A glutamate sits amid methionines, valines and other nonpolar residues on a largely helical surface of the target, an RNase H type-1 domain-containing protein from unclassified Caudoviricetes. The binder facing this surface is a nanobody of 115 residues.

The target sequence, which may be one domain of the protein: MIRSFSKSGSTSMLTDKEKAFNSYCLTNKEVSYNLMRIEMAVVQMSYYCNRSSDVTLTTDSSEVLDAIYTVLTNEGFKYSFNLPNKVLTISIF

The starting nanobody: QVQLQESGGGLVQPGGSLRLSCAASGSNFRIYAMGWYRQPPGKQREWVATIFGDGPTLYADSVKGRFAISRDNAKNTVYLQMNDLKPEDTAVYYCNAAFFRRRSWGQGTQVTVSS

Predicted structure:
């Protein structure tokens, strides 16, 4: 199933539920800002060949975290979150 | 669906400058991390620079201080200003639109730095 606009699955179509989720992630400023920061860390992790990276999020909201986790799971990342200090650890292995 | 078209490549002398452009078609340009990659002759494609929708930028170490990436969200266009060009900058330069691991690529534009 396609999770982004650039997915190569040629004939795949997003369901209405998937479209609504993507719209939420794009328009919710807390979700989109933290996703951008995570993507910056992923770009750097890939360039420097690091196995993992830590990102301090600006939120501990369960709704926002659930959206972030959903995106990361769909994109195939492994991750863990330390709620007291808001540190997300991401690995690509 | 995002389609990308690069322009601005060419032949330039060492120490010279070029500005590459990449026009994107499609909606929601602001959500994509826009980037430039390059493939030198006989080598693998390597990352050059990325600009995110809110304006933050990242650069490969080899181009920091010489290259500047920018974007114009109203025109759906990303730019790469390349200054103080060196022979090792010779490559096909590819524009890229990305959301995490998902990527769309342009066809590439040749940059040749030779005296």
């Amino acid at each position: 199933m396609i999770r982004s606009f650039s997915k190569s699955g040629s004939t795949s179509m997003l369901t209405d539920k998937e479209k609504a989720f993507n719209s939420y992630c794009l328009t919710n400023k807390e979700v989109s800002y933290n996703l951008m920061r995570i993507e910056m860390a992923v770009v750097q992790m890939s360039y420097y060949c690091n196995r993992s990276s830590d990102v301090t999020l600006t939120t501990d909201s369960s709704e926002v975290l659930d959206a972030i986790y959903t995106v990361l799971t769909n994109e195939g990342f492994k991750y863990s979150f330390n709620l007291p200090n808001k540190v997300l650890t991401i690995s690509i292995f | 669906q995002v389609q990308l078209q690069e322009s601005g490549g060419g032949l330039v002398q060492p120490g010279g400058s070029l500005r590459l452009s990449c026009a994107a078609s499609g909606s929601n340009f602001r959500i994509y991390a826009m980037g430039w990659y390059r493939q030198p002759p006989g080598k693998q494609r390597e990352w050059v620079a990325t600009i995110f929708g809110d304006g933050p930028t990242l650069y490969a170490d080899s181009v920091k201080g010489r290259f500047a990436i920018s974007r114009d969200n109203a025109k759906n266009t990303v730019y790469l200003q390349m200054n103080d060009l060196k022979p090792e900058d010779t490559a096909v330069y590819y524009c890229n639109a990305a959301f995490f691991r998902r990527r769309s690529w342009g066809q590439g534009t040749q940059v040749t730095v030779s005296s």

All structures and effects on binding described here are computed, and none is measured. Numbering runs sequentially along each chain, without an antibody scheme. Every change is made to the nanobody, and each trial is compared with the working design, meaning the best one so far.

Trial 1. In CDR2, P56 rests on target M36 and M40, while L58 lies against target M40, V43 and Q44. What happens with P56L and L58Y together?

Result: The variant is predicted to bind far worse, and both changes are dropped. The model cannot place it reliably on the target. Losing proline's rigidity or crowding the helix with a tyrosine could be responsible, but the trial does not separate the two.

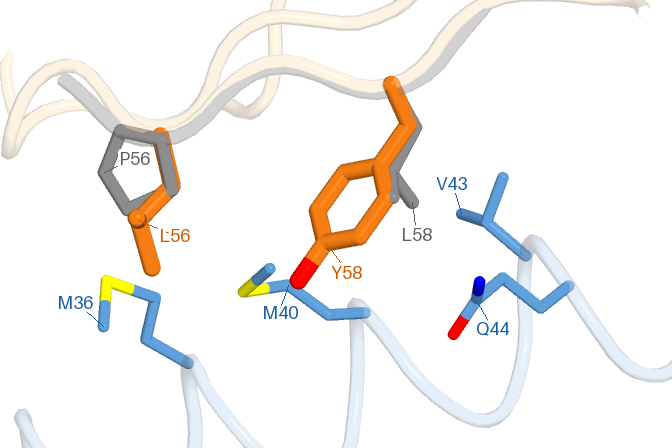
P56L and L58Y are laid onto the earlier pose near target M36, M40, V43 and Q44, with old side chains gray, new ones orange and target residues blue. These views use one predicted model apiece and draw its polar contacts as dashes; the text goes by what most predictions agree on, which may be fewer bonds.

Trial 2. F52 in CDR2 touches target M36, E39 and M40, whereas S104 in CDR3 has no lasting contact. How do F52D and S104Y fare?

Result: Predicted binding is about the same, so the working design stands. D52 keeps both methionine contacts but loses E39, and Y104 finds no steady partner. The nanobody shifts: its T50, D61 and F99 gain packing against target M40, Y48 and L26, respectively, while P56 leaves the methionines and F99 leaves target V71. The gains may offset the losses.

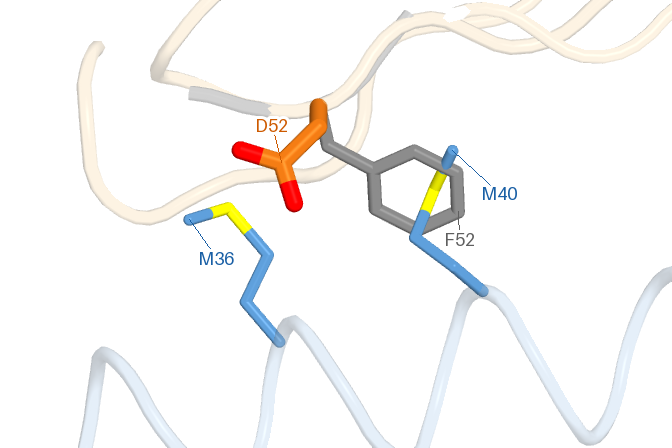
F52D is shown beside target M36 and M40, with the old binder laid onto the new pose.

Trial 3. I31 in CDR1 leans on target L26. What does I31F do?

Result: It is predicted to boost binding, and F31 enters the working design. The partner is still L26, so the likely gain is a better fit, with a broad, flat ring covering the leucine more fully than a branched chain does.

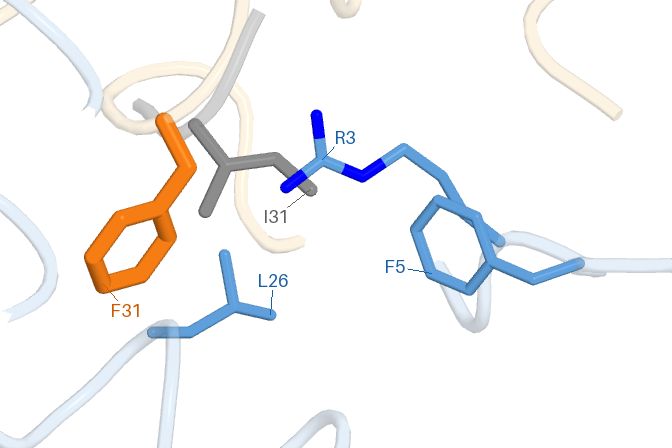
I31F appears with target R3, F5 and L26.

Trial 4. Also in CDR1, S27 has no steady contact and Y32 only grazes target R3. What follows from S27R with Y32E?

Result: The predicted effect is strongly negative, and neither is kept. The pose moves, and neither new residue holds on to the target. A glutamate near R3 might seem to offer a salt bridge, but none appears. The two new charges may disturb the loop, though the contacts do not establish a cause.

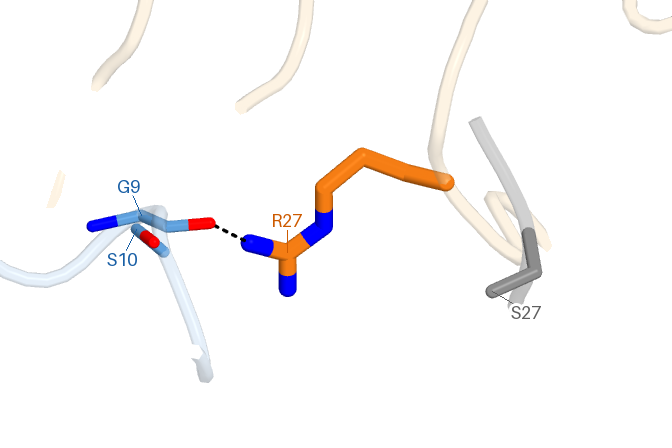
S27R is drawn with target G9 and S10, the old binder overlaid on the new pose.

Trial 5. F100 in CDR3 nestles among target L35, I38, E39, V71, L72, E75 and F77, and its backbone hydrogen-bonds to E39. What is the effect of F100V?

Result: By the model, this variant is much less likely to bind, so F100 stays. No dependable pose emerges. Valine is nonpolar, but probably too short to fill a pocket in which the ring reaches two helices and a loop.

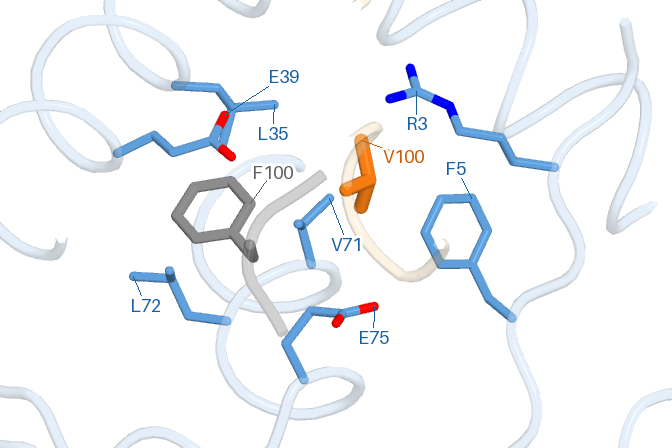
F100V is laid onto the earlier pose among target residues including L35, E39, V71, L72 and E75.

Trial 6. The ring of binder F52 lies across target M36, E39 and M40. How does F52L compare?

Result: It comes out far behind in the prediction, with no trustworthy placement, and is discarded. Nonpolar character alone seems insufficient, and the ring's shape may matter in this pose. Aspartate is tolerated in trial 2, but alongside a second change and a shifted interface.

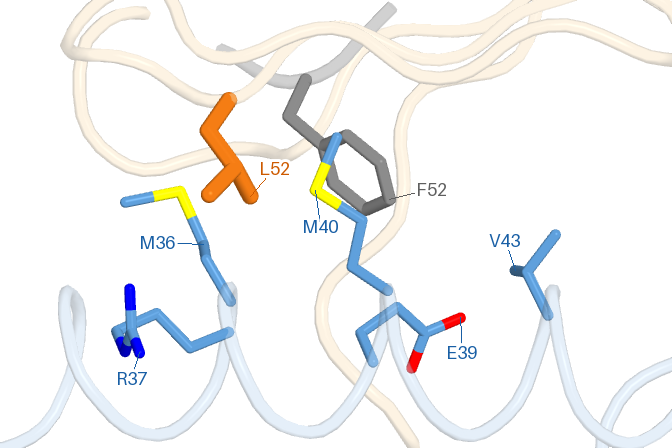
F52L is shown with target M36, R37, E39, M40 and V43.

Trial 7. Binder S27 has no regular partner, and F31 covers target L26. What if S27M is combined with the reversal F31I?

Result: The pair is predicted to diminish binding sharply and is not retained. M27 makes no steady contact, I31 still meets L26, and binder F100 loses touch with target L72. Undoing trial 3 probably explains some of the loss, and its size hints that replacing S27 also has a cost.

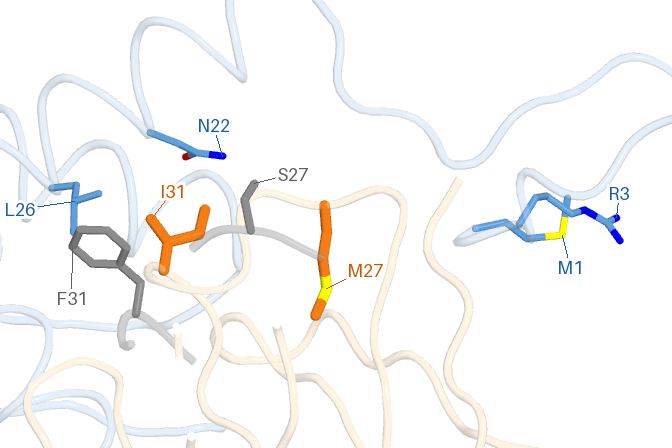
S27M and F31I appear with target M1, R3, N22 and L26.

Trial 8. With binder F31 again resting on target L26, what does F31H bring?

Result: The prediction is essentially level, and the working design keeps F31. Histidine also lies against L26. Since both rings do similarly and isoleucine does less well than phenylalanine, flatness may count for more here than hydrophobicity.

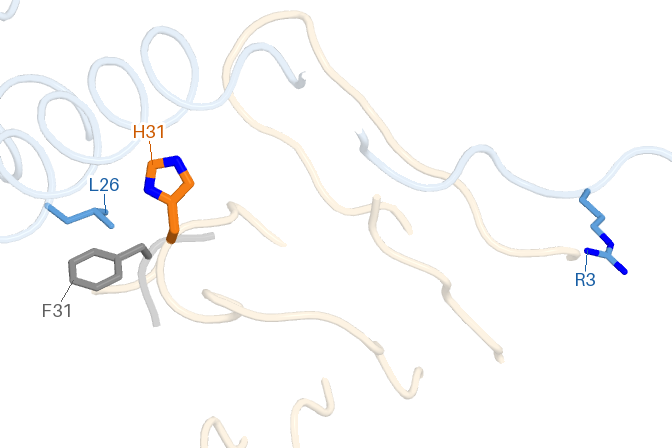
F31H is drawn beside target R3 and L26.

Trial 9. Binder F52 contacts target M36, E39 and M40. How does the same exchange of rings, F52H, play out here?

Result: Binding is predicted to be much worse, and F52 remains. The model finds no convincing arrangement of the complex. A smaller, more polar ring probably suits the methionines poorly in the existing pose, although the aspartate variant, with its different pose, shows that polarity is not ruled out altogether.

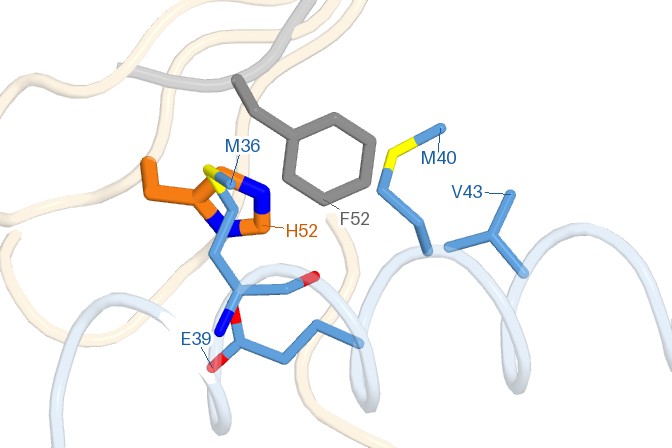
F52H is shown among target M36, E39, M40 and V43.

Trial 10. Y32 in CDR1 just brushes target R3. What comes of Y32L alone?

Result: The variant comes out behind in the prediction, so Y32 is retained. L32 does settle against target F5, and the contacts therefore leave the loss unexplained. Tyrosine may help support the nanobody's own loops.

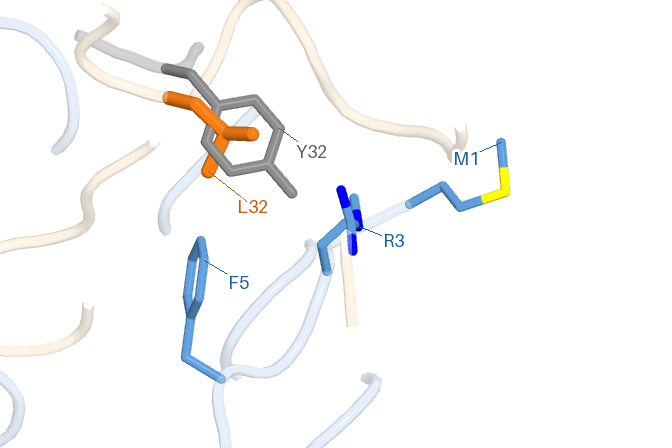
Y32L appears with target M1, R3 and F5.

Trial 11. Binder F100 occupies the pocket lined by target L35, I38, E39, V71, L72, E75 and F77, with a backbone hydrogen bond to E39. What about F100L?

Result: The predicted effect is large and negative, and the change is dropped. L100 preserves the hydrogen bond but packs only against E39 and E75, losing all its nonpolar partners. Together with the valine result, this suggests that the pocket needs the reach and breadth of a ring.

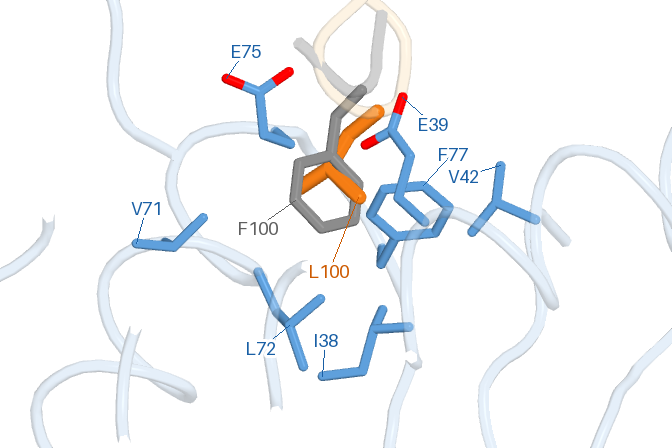
F100L is drawn with target I38, E39, V42, V71, L72, E75 and F77.

Trial 12. D54 in CDR2 touches target M36. Where does D54Y leave the design?

Result: It is more likely to bind, by the model, and Y54 is carried forward. The tyrosine keeps M36, extends onto target S32 and Y33, and hydrogen-bonds to S32. A large ring with a polar tip plausibly matches this mixed stretch of helix better than a short, charged side chain.

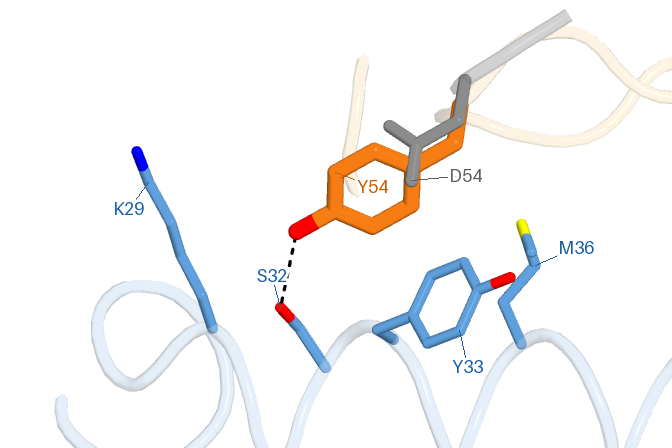
D54Y is shown alongside target K29, S32, Y33 and M36.

Trial 13. F99 in CDR3 sits against target V71. What does F99W do there?

Result: The variant is predicted to bind far worse and is set aside. Its position on the target becomes uncertain. The larger indole may not fit, or may displace the neighboring binder F100 from its pocket.

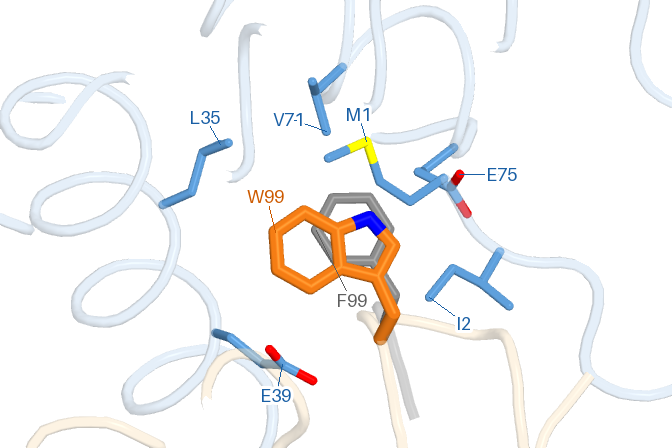
F99W appears with target M1, I2, L35, E39, V71 and E75.

Trial 14. Binder S104 makes no persistent contact with the target. How does S104H fare?

Result: Predicted binding hardly moves, and S104 stays. Histidine finds no steady partner either, much like tyrosine in trial 2, so this position probably lies outside the interface.

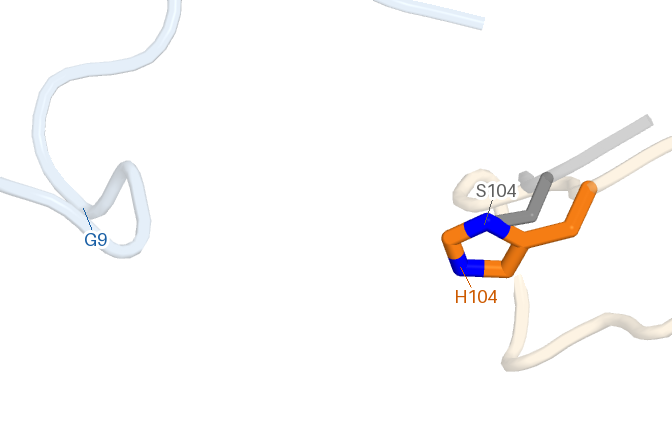
S104H is drawn with target G9.

Trial 15. Binder L58 lies on target M40, V43 and Q44, and R102 in CDR3 packs against target E75 and forms a salt bridge with it. What happens with L58Q and R102N?

Result: Together they fall far behind in the prediction, and neither is adopted. Q58 still touches M40 and Q44, adding hydrogen bonds to Q44 and the M40 backbone, but loses V43. N102 scarcely reaches E75. The new bonds apparently cannot repay the lost packing and charge pairing, though each change's share is unknown.

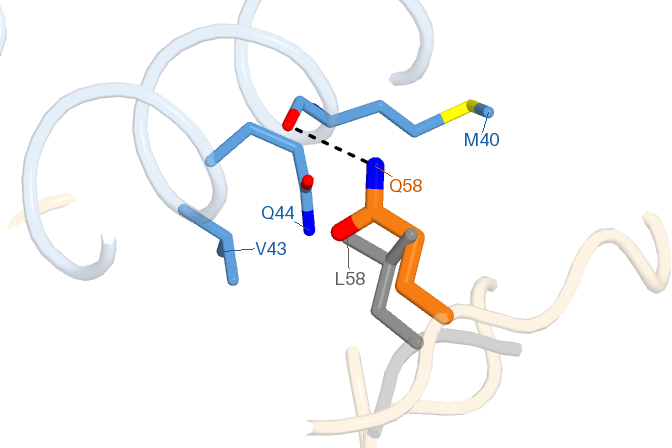
L58Q is shown beside target M40, V43 and Q44.

Trial 16. Binder F99 rests on target V71. What is the effect of F99P?

Result: The model makes this variant much less likely to bind and gives it no reliable pose, so F99 is kept. Proline removes the aromatic ring and constrains the backbone next to binder F100. With tryptophan also disfavored, the position seems to need something close to phenylalanine's size and shape.

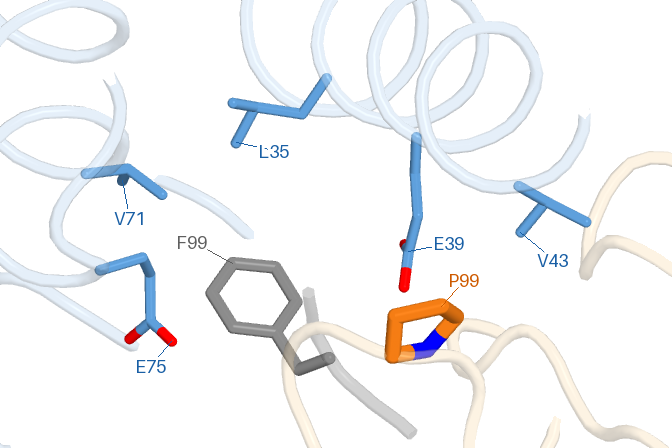
F99P is laid onto the earlier pose near target L35, E39, V43, V71 and E75.

Trial 17. In CDR2, T50 lightly touches target V43, and P56 meets target M36 and M40. What follows from T50P with P56F?

Result: The combination is predicted to diminish binding greatly and is rejected. No well-defined complex is found. Adding one proline and removing another could reshape CDR2. Both trials that replace P56 fare badly, but neither tests it alone.

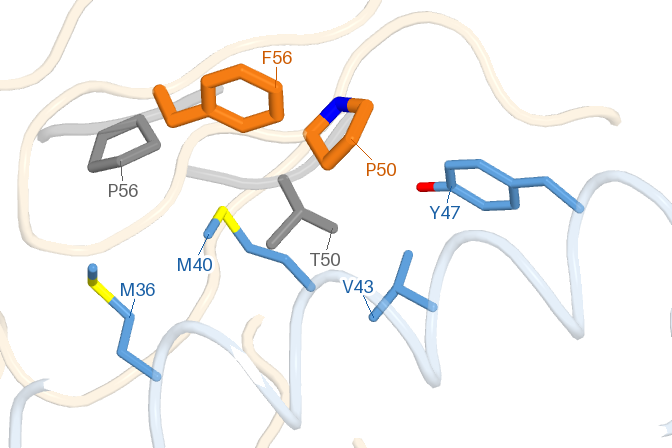
T50P and P56F are overlaid on the earlier pose with target M36, M40, V43 and Y47.

Trial 18. In CDR3, A98 skims target E39 and R103 skims target F5. What do A98G and R103H do together?

Result: The predicted effect is positive, and both join the working design. G98 remains at the fringe of E39, and H103 makes faint contact with target I2. Binder R101 regains a hydrogen bond to the backbone of target I92, also seen in the starting design. The loop may seat itself better, perhaps through glycine's flexibility, but neither change can be credited alone.

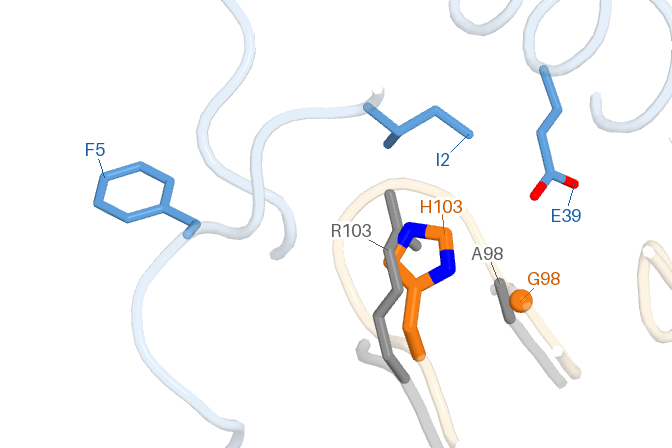
A98G and R103H appear with target I2, F5 and E39.

The best design overall carries I31F, D54Y, A98G and R103H. It is predicted to bind far better than the starting nanobody, and its interface is modelled with confidence.

Its sequence: QVQLQESGGGLVQPGGSLRLSCAASGSNFRFYAMGWYRQPPGKQREWVATIFGYGPTLYADSVKGRFAISRDNAKNTVYLQMNDLKPEDTAVYYCNAGFFRRHSWGQGTQVTVSS

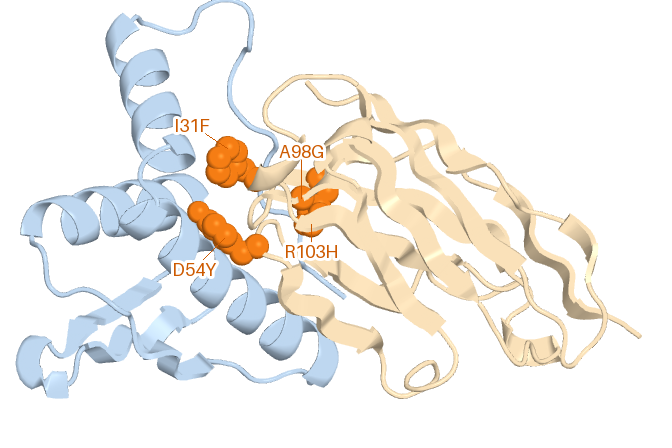
The final complex shows the target in pale blue and the binder in pale orange, with side chains that differ from the start as orange spheres.

The predictions favor a binder that fills the pocket beside target E39 with an aromatic ring. Binder F100 does so, touching target L35, I38, V42, V71, L72, E75 and F77 while its backbone bonds to E39. Next to it, phenylalanine is preferred at binder position 99, against target V71. Two binder arginines supply polar contacts: R101 bonds to the backbone of target E75, G76 and I92, and R102 pairs with the charge of E75.

Along the target helix bearing M36 and M40, the favored binder residues are the nonpolar F52, P56 and L58, although the last two are only tested in paired changes. Binder Y54 extends this patch to target S32 and Y33, and a flat ring at binder position 31 suits target L26. Framework residues W47, A60 and D61 cover the region of target V43, Y47 and Y48, but are never varied.

The predictions argue against smaller aliphatic residues at binder position 100, tryptophan or proline at 99, and leucine or histidine at 52. They also favor leaving binder S27 and Y32 alone, despite their meager contacts. On this target, the modelled gains come from refining the edges of the interface while preserving its central rings, nonpolar packing and salt bridge.